Editing a nanobody against a bacterial TrmB domain protein

The target was a bacterial protein annotated as containing a transcription regulator TrmB N-terminal domain, and the binder was a 116-residue nanobody. All structures and outcomes here were computed, so statements about affinity are predictions with no measurements behind them.

Target sequence: MVENIILKQLGLNDNQILIYEYLLANGAQKASVIAKNTPLQRGVVYKTLDELIELKIIEKNEEENAIALFIPLHPSVLKSLAESKIRTAQNTFNHLESEIGSLISMYNLTNNKPGIEFYEGIEGVKKILSDSLTARETIYSYADFEAIEKNISQVNAQYRKKRNSEFITKKGLALDTPFAREFLKNYPKIDRDNVRLIPKIEIPFSSVMQIYDKKISYISFNENSSTTSIIITDPNLYAMHRYLFESLWNTAKSLDQTDSKTTIEPSL

Starting nanobody: QVQLQESGGGLVQPGGSLRLSCAASGDISGLVIVGWYRQSPGKQRELVATIDINGRRRHVYSVKGRFTISRENAKNAWYLQMNSLKPEDTGVYYCHAFDTSLDDSWGQGTQVTVSS

Modelled complex:
């Protein structure tokens, strides 16, 4: 009996390898014949055959009133087994990537550091936005509507629809640009009333910031790199940013208040 | 992918109780908000109750104090305990899940009928 390294790497144990190689060499066989011609006890042979069937590398041919034959499938099915393992491993990796930021944040919090979660790309944007849908208070935000529309238009539309269906209130401060004014005109009045315009600065944000539940989140858009997304859990930074937001909010005006229209549209 | 299956609906008299169950298959680790919606005859589907990943529960005003949502992570399931049922609670109840990819998943619905 020659141990096959590749079959072991595919996850077969020694008994499974022994019986599978026997079937490859001898073709379809009765369990009694396999037990006679291997060093395995009869009970072990039946158990091992059931395991090989479950792996889908052999099959059992049962005709009525006949003794069952165990048939090796074409060895190409081993490629399907390997592909399934690759898919499972990739899914585990992708899942860990979506959770690793939370684990790092928990670690930092127990070591007297701010909770910081860092994510990249569009999946990171979705993670940040989905977190804000657990908000127990109004979400307070700063937004660059042009950057949002350029970089995450579809994702923002999905997020806004879900936020509204969950009745989560958002108050937004947006840079006062021609794009922002046109963008707000296309939104329902109730949403427009929750956005106020702040003076455009020489260097636009190219970002979104959200403040809720002792957290501050950022989505930063960069032309030369992937989108960066961060959540900071820190009650002191939250308190400072809430104060600064409220100060700007009290002096900012809605689109309708600046143009004699009566409506303002919230976004992100 | 998450697949959702409801059970526990049926016919009940006013003042009675039912417990709806939702079994999820697939990867529940990405679920942010789970819950129940209902669609009454001639009306649009409406939220009934949610529970988020932090365990925070929300019930709409019309069911507050009568319905209770709960979640059992070990079984990939959540439940709606419906007490003091009224005829206006009649409708199709859908379990619902929302994930970190901003996608909704829905069950097929289970009928709840409250009549004498």
């Amino acid at each position: 009996m020659v141990e096959n390294i590749i079959l072991k790497q595919l996850g077969l144990n020694d008994n499974q390898i022994l019986i599978y190689e026997y079937l490859l060499a001898n073709g379809a066989q009765k369990a009694s014949v396999i037990a006679k011609n291997t060093p395995l006890q009869r009970g072990v042979v039946y158990k091992t055959l059931d395991e090989l069937i479950e792996l889908k590398i052999i099959e059992k041919n049962e005709e009525e009133n006949a003794i069952a034959l165990f048939i090796p499938l074409h060895p190409s099915v081993l490629k399907s087994l390997a592909e399934s393992k690759i898919r499972t491993a990739q899914n585990t990796f992708n899942h860990l990537e979506s959770e690793i930021g939370s684990l790092i944040s928990m670690y930092n919090l127990t070591n007297n550091k701010p909770g910081i979660e860092f994510y990249e790309g569009i999946e990171g944007v979705k993670k940040i936005l989905s977190d804000s849908l657990t908000a127990r208070e109004t979400i307070y935000s700063y937004a660059d509507f042009e950057a949002i529309e350029k970089n995450i238009s579809q994702v923002n539309a999905q997020y806004r629809k879900k936020r509204n269906s969950e009745f989560i209130t958002k108050k937004g401060l947006a840079l006062d640009t021609p794009f922002a004014r046109e963008f707000l005109k296309n939104y329902p009045k109730i949403d427009r009333d929750n956005v106020r315009l702040i003076p455009k600065i020489e260097i636009p944000f190219s970002s979104v910031m959200q403040i809720y539940d002792k957290k501050i989140s950022y989505i930063s858009f960069n032309e030369n790199s992937s989108t960066t997304s961060i959540i900071i859990t820190d009650p002191n930074l939250y308190a400072m940013h809430r104060y600064l937001f409220e100060s700007l909010w009290n002096t900012a005006k809605s689109l309708d208040q600046t143009d004699s229209k009566t409506t303002i549209e919230p976004s992100l | 992918q998450v697949q959702l299956q409801e059970s526990g609906g049926g016919l009940v008299q006013p003042g009675g109780s039912l417990r709806l169950s939702c079994a999820a298959s697939g990867d529940i680790s990405g679920l942010v908000i789970v819950g129940w919606y209902r669609q009454s005859p001639g009306k649009q589907r409406e939220l009934v109750a949610t529970i988020d990943i932090n365990g925070r529960r929300r019930h709409v005003y019309s069911v507050k104090g009568r319905f209770t949502i709960s979640r059992e992570n070990a079984k990939n399931a959540w439940y709606l305990q419906m007490n003091s049922l009224k005829p206006e609670d009649t409708g199709v109840y859908y379990c619902h899940a929302f994930d970190t990819s901003l996608d909704d998943s829905w069950g097929q619905g289970t009928q709840v009928t409250v009549s004498s």

Numbering runs sequentially along each chain, without an antibody numbering scheme. The starting design rested its three binding loops, the CDRs, on a largely helical surface. CDR1 lay against the target's Ser130, Leu133 and Glu166, CDR2 reached Thr134 and the loop holding Arg136, and CDR3 met Lys126, Lys127 and Lys162. Each trial edited the parent sequence, meaning the best design up to that point.

Trial 1. Histidine went in place of the binder's Arg56, lysine in place of Arg57 and glutamate in place of Asp104. In CDR2, Arg56 had hydrogen-bonded to the target's Thr134 backbone, formed a salt bridge with Asp213 and rested against Arg136, while Arg57 had no lasting contact. In CDR3, Asp104 had paired with the target's Lys162. Predicted affinity rose, and all three edits entered the parent sequence. His56 kept only the contact with Arg136, Lys57 stayed free, and Glu104 just grazed Lys162. Removing a positive charge beside Arg136 may have outweighed the lost bonds, though no edit was tested alone.

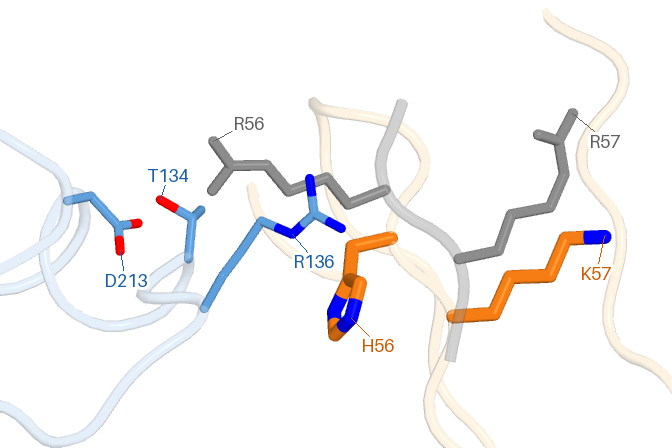
Histidine in place of Arg56 and lysine in place of Arg57, with the target's Thr134, Arg136 and Asp213; old side chains are gray, new ones orange and target residues blue. The close-ups each come from a single predicted structure, whose polar contacts are dashed; a bond that most other predictions lack is treated as absent in the text.

Trial 2. Tyrosine was put in place of the binder's His56, which leaned on the target's Arg136. Predicted affinity held about level, and histidine stayed. Tyr56 only brushed Arg136, suggesting that close packing there was not essential.

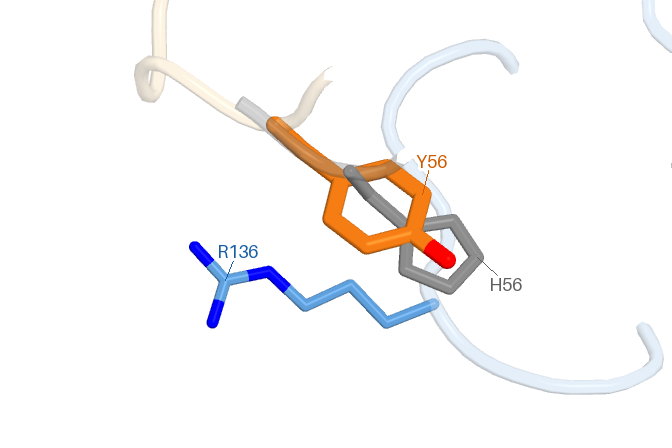
Tyrosine in place of His56, beside the target's Arg136.

Trial 3. CDR1 received tyrosine in place of Val32, which sat against the target's Ser130. Predicted affinity fell sharply. The variant had no reliable docked position, so its contacts could not be read. A large ring probably did not fit where the compact valine met the helix.

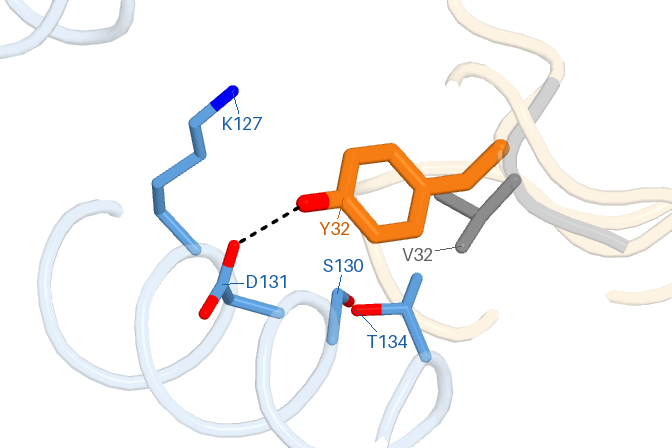
Tyrosine in place of Val32, with the target's Lys127, Ser130, Asp131 and Thr134.

Trial 4. The edit was phenylalanine in place of Arg58 in CDR2. In the parent sequence, this arginine hydrogen-bonded to the backbone of the target's Ala135 and Glu166 and lay against Ile168. A large fall in predicted affinity followed. Phe58 rested on the target's Phe167 instead, and the binder's Glu104 gained a salt bridge with Lys162. Neither apparently made up for arginine's hydrogen bonds, which phenylalanine's side chain cannot donate.

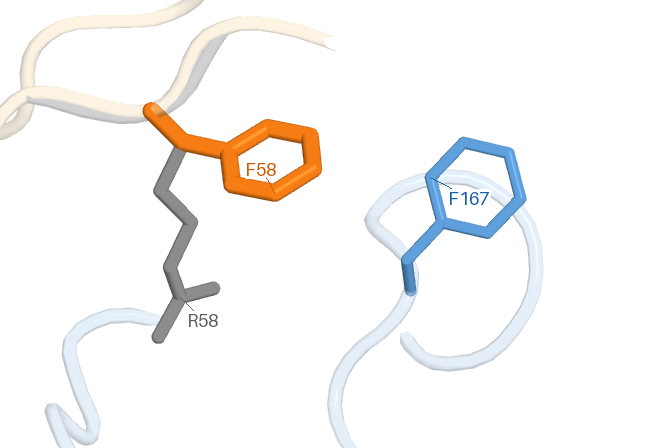
Phenylalanine in place of Arg58 near the target's Phe167, with the old binder overlaid on the new pose.

Trial 5. CDR3 took asparagine in place of Phe98, whose ring lay on the target's Leu133 and Lys162. Predicted affinity fell. Asn98 still touched Lys162 and hydrogen-bonded to it and Glu166, while the binder's Thr100 and Leu102 gained contacts, but Leu133 was lost. Polar bonds, which compete with water, were probably a poor exchange for a hydrophobic side chain here.

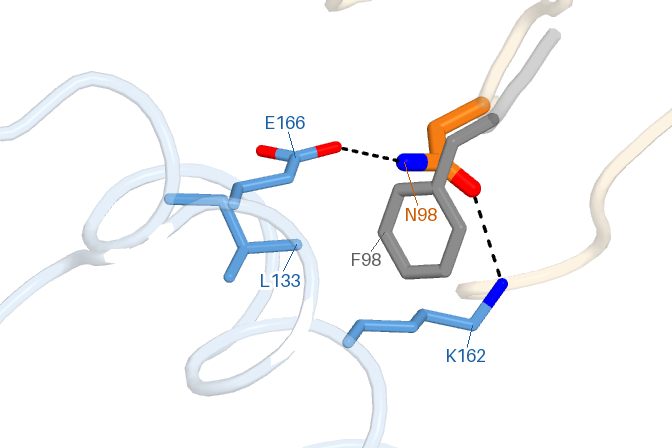
Asparagine in place of Phe98, with the target's Leu133, Lys162 and Glu166.

Trial 6. Histidine was tried in place of the binder's Arg58, the residue bonded to the target's Ala135 and Glu166 backbone. Predicted affinity went down, though less than with phenylalanine. His58 also settled against Phe167 without those bonds. Histidine can donate a hydrogen bond, but it likely lacked arginine's reach.

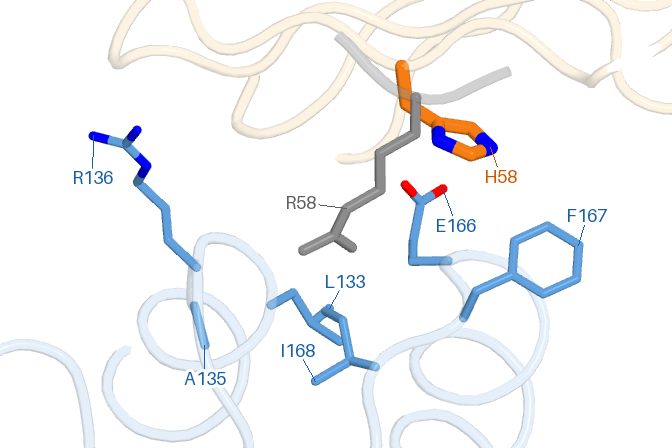
Histidine in place of Arg58, with the target's Leu133, Ala135, Arg136, Glu166, Phe167 and Ile168.

Trial 7. Isoleucine went in place of the binder's Phe98, which touched the target's Leu133 and Lys162. Predicted affinity was essentially unchanged, and phenylalanine stayed. Ile98 kept only Lys162, while the binder's Thr100 gained a backbone hydrogen bond to Ser130 and Glu104 moved against Lys162. Since isoleucine and asparagine both lost Leu133, hydrophobic character seemed to matter more than that particular contact.

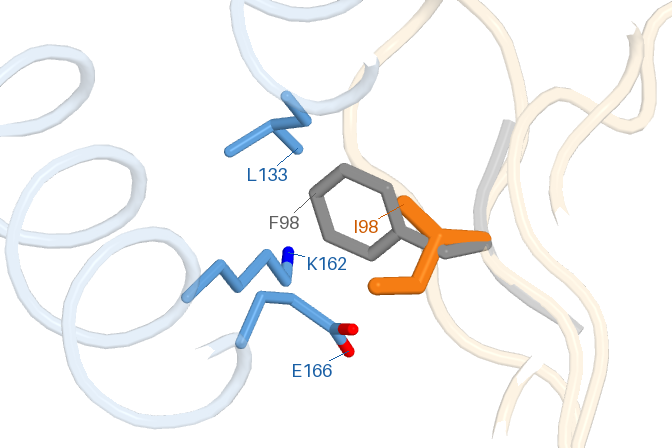
Isoleucine in place of Phe98 near the target's Leu133, Lys162 and Glu166, with the old binder overlaid on the new pose.

Trial 8. CDR3 received lysine in place of Glu104, which lightly touched the target's Lys162. Predicted affinity fell steeply, and the model could not settle on a binding arrangement. Repulsion was the likely cause, since the edit brought a positive charge near the target's Lys161 and Lys162.

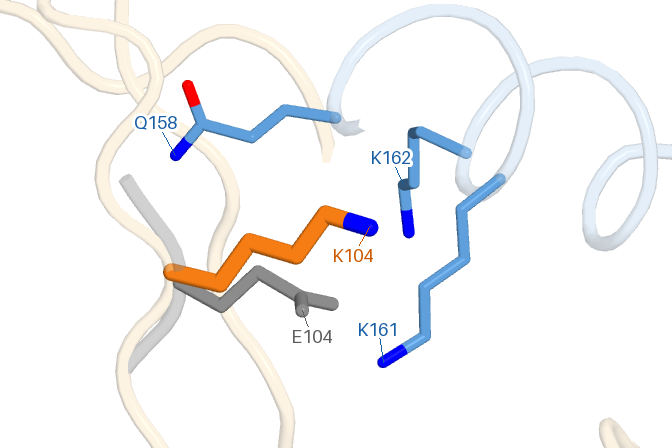
Lysine in place of Glu104 near the target's Gln158, Lys161 and Lys162, with the variant overlaid on the earlier design's pose.

Trial 9. The binder took serine in place of Ile53, valine in place of His56 and aspartate in place of Glu104. The old residues had, respectively, grazed the target's Thr134, rested on Arg136 and brushed Lys162. Together the edits lowered predicted affinity. Ser53 and Val56 kept their predecessors' contacts, and Asp104 restored the salt bridge to Lys162, so the contacts did not explain the loss.

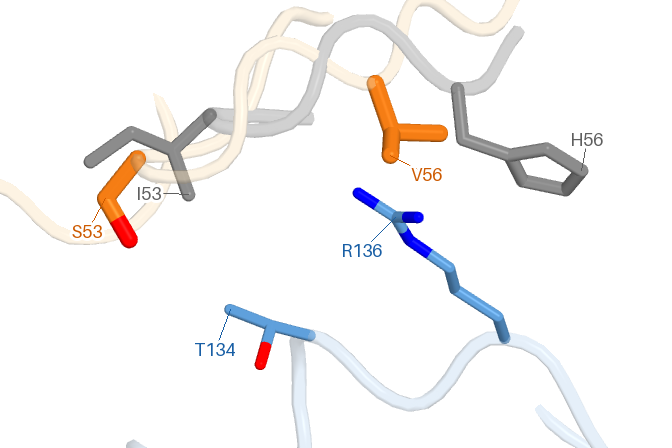
Valine in place of His56 and serine in place of Ile53, with the target's Thr134 and Arg136.

Trial 10. Each CDR changed, with glutamine in place of Val32, histidine in place of Thr50 and glutamine in place of Ser101. Val32 had sat on the target's Ser130, Thr50 had hydrogen-bonded to Glu166, and Ser101 had skimmed Glu123 and Lys126. Predicted affinity dropped far below that of the parent sequence, with no dependable pose. All three replacements were larger, making crowding plausible, but none could be singled out.

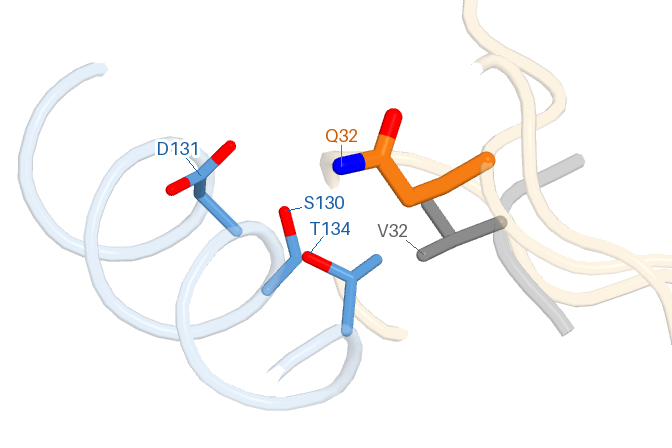
Glutamine in place of Val32, with the target's Ser130, Asp131 and Thr134.

Trial 11. Threonine was put in place of Asp99, a CDR3 residue in faint contact with the target's Ser130. Predicted affinity hardly moved, and the edit was not kept. Thr99 was equally peripheral, so the charge here probably contributed little.

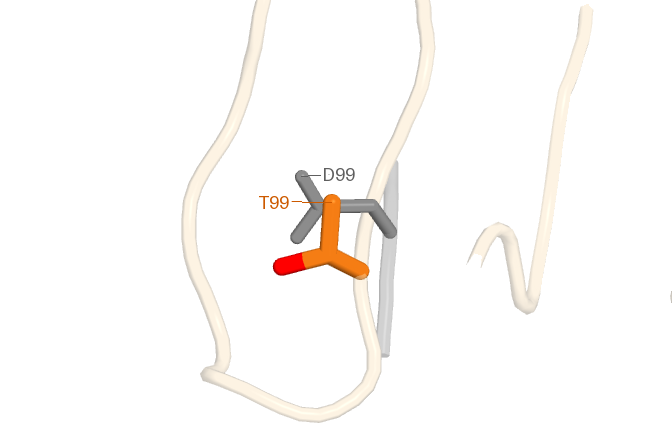
Threonine in place of Asp99, with no target residue near enough to draw.

Trial 12. The binder's edits were glutamate in place of Val32, lysine in place of Arg58 and valine in place of Leu102. Val32 had touched the target's Ser130, Arg58 had bonded to the Ala135 and Glu166 backbone, and Leu102 had lain across Lys126 and Ser130. Predicted affinity fell heavily, and no trustworthy complex emerged. Burying a charge at 32, losing arginine's broad hydrogen-bonding tip or shortening 102 could each have contributed.

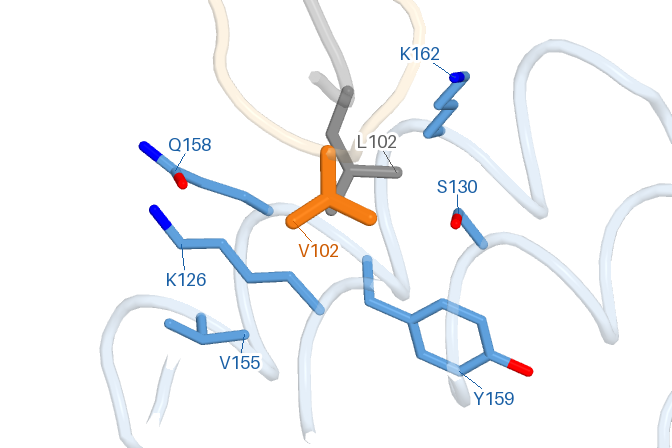
Valine in place of Leu102, with the target's Lys126, Ser130, Val155, Gln158, Tyr159 and Lys162.

Trial 13. Serine went in place of the binder's Ile53 by itself, at a position that grazed the target's Thr134. Predicted affinity stayed about the same, and isoleucine remained. Ser53 made the same marginal contact. The loss in trial 9 therefore more likely came from Val56, Asp104 or the combination of edits.

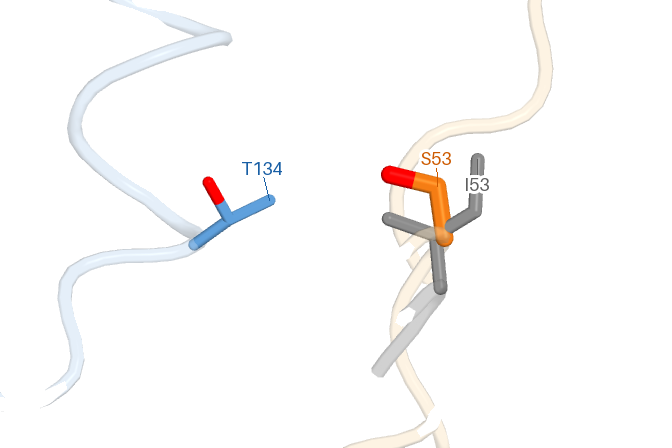
Serine in place of Ile53, beside the target's Thr134.

Trial 14. CDR3 took tyrosine in place of Thr100, which in the parent sequence only skirted the target's Lys126, Lys127 and Ser130. There was no clear shift in predicted affinity, so threonine stayed. Tyr100 lay against Lys127 and made a backbone hydrogen bond to Ser130. The position evidently had room for a ring, but the added contact brought no apparent benefit.

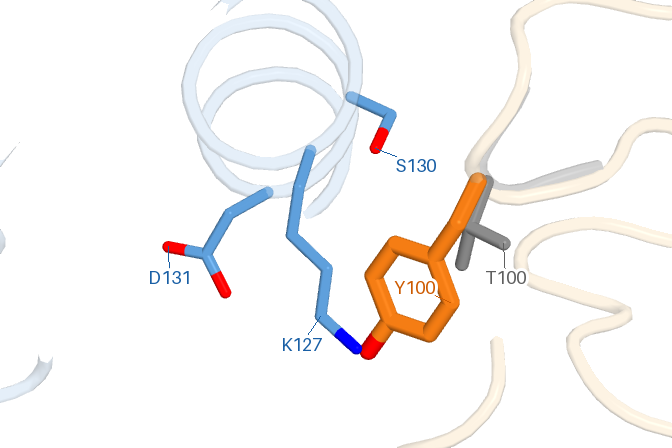
Tyrosine in place of Thr100, with the target's Lys127, Ser130 and Asp131.

Trial 15. The binder received tryptophan in place of Ile33, leucine in place of Arg58 and aspartate in place of Ser101. Ile33 had nestled against the target's Leu133 and Glu166, Arg58 had bonded to the Ala135 and Glu166 backbone, and Ser101 had brushed Glu123 and Lys126. The fall in predicted affinity was large, and the binder's placement became uncertain. Losing Arg58 had been costly before, but tryptophan's bulk or a negative charge near Glu123 may also have hurt.

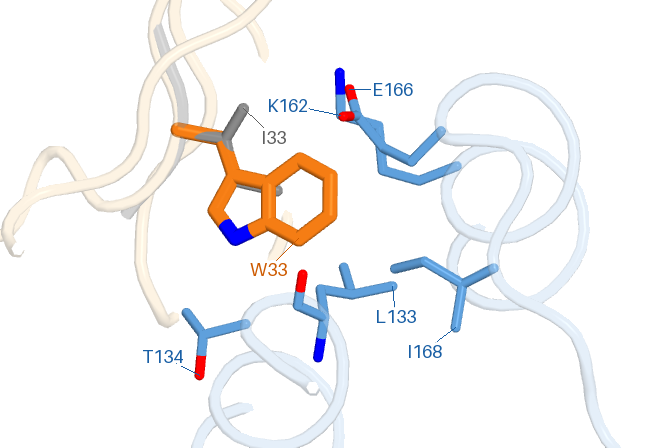
Tryptophan in place of Ile33 near the target's Leu133, Thr134, Lys162, Glu166 and Ile168, with the variant overlaid on the earlier design's pose.

Trial 16. Alanine was put in place of Asp52 in CDR2, which pressed against the target's Thr134. Predicted affinity rose greatly, and the edit joined the parent sequence. Ala52 kept that contact, while the binder's Asn54 gained hydrogen bonds to the Thr134 backbone and to Arg136, and framework Leu47 met Glu166. The binder's Arg58 lost its bond to the Glu166 backbone, though it held that side chain in a salt bridge. Removing a partly buried charge with no salt-bridge partner probably let the loop seat better.

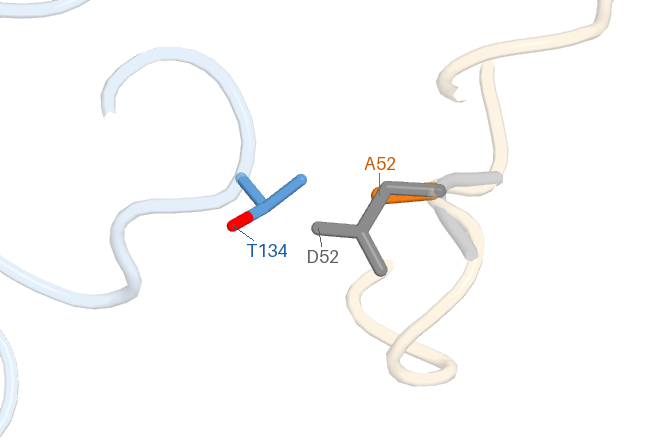
Alanine in place of Asp52 beside the target's Thr134, with the old binder overlaid on the new pose.

The best design overall came from trial 16 and carried Ala52, His56, Lys57 and Glu104. Its predicted affinity was far above that of the start, and its interface was modelled with confidence.

Final nanobody: QVQLQESGGGLVQPGGSLRLSCAASGDISGLVIVGWYRQSPGKQRELVATIAINGHKRHVYSVKGRFTISRENAKNAWYLQMNSLKPEDTGVYYCHAFDTSLDESWGQGTQVTVSS

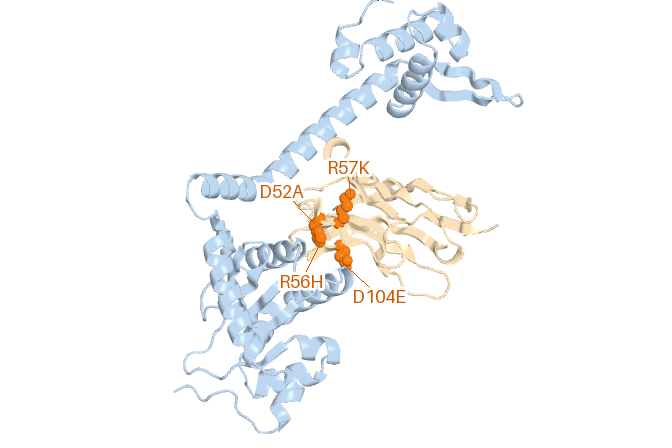
The final complex, with the target pale blue, the binder pale orange and side chains that differ from the start as orange spheres.

For this target, the predictions favored a small, uncharged side chain at binder position 52, against the target's Thr134. They favored arginine at 58, which in the final model bonded to the target's Leu133 and Ala135 backbone and paired with Glu166. Compact valine suited position 32 against Ser130, and position 98 did best with a hydrophobic residue, phenylalanine or isoleucine, against Lys162.

The binder's Ile33 and Leu102 added packing, while Tyr37, Thr50, Asn54, His96 and Ser101 supplied hydrogen bonds, though none was tested alone. Histidine or tyrosine served at 56, and positions 53, 99 and 100 tolerated the substitutions tried without gaining from them. The predictions argued against bulk at 32, aspartate at 52, rings at 58, a small polar residue at 98, and a positive charge at 104 facing the target's lysines.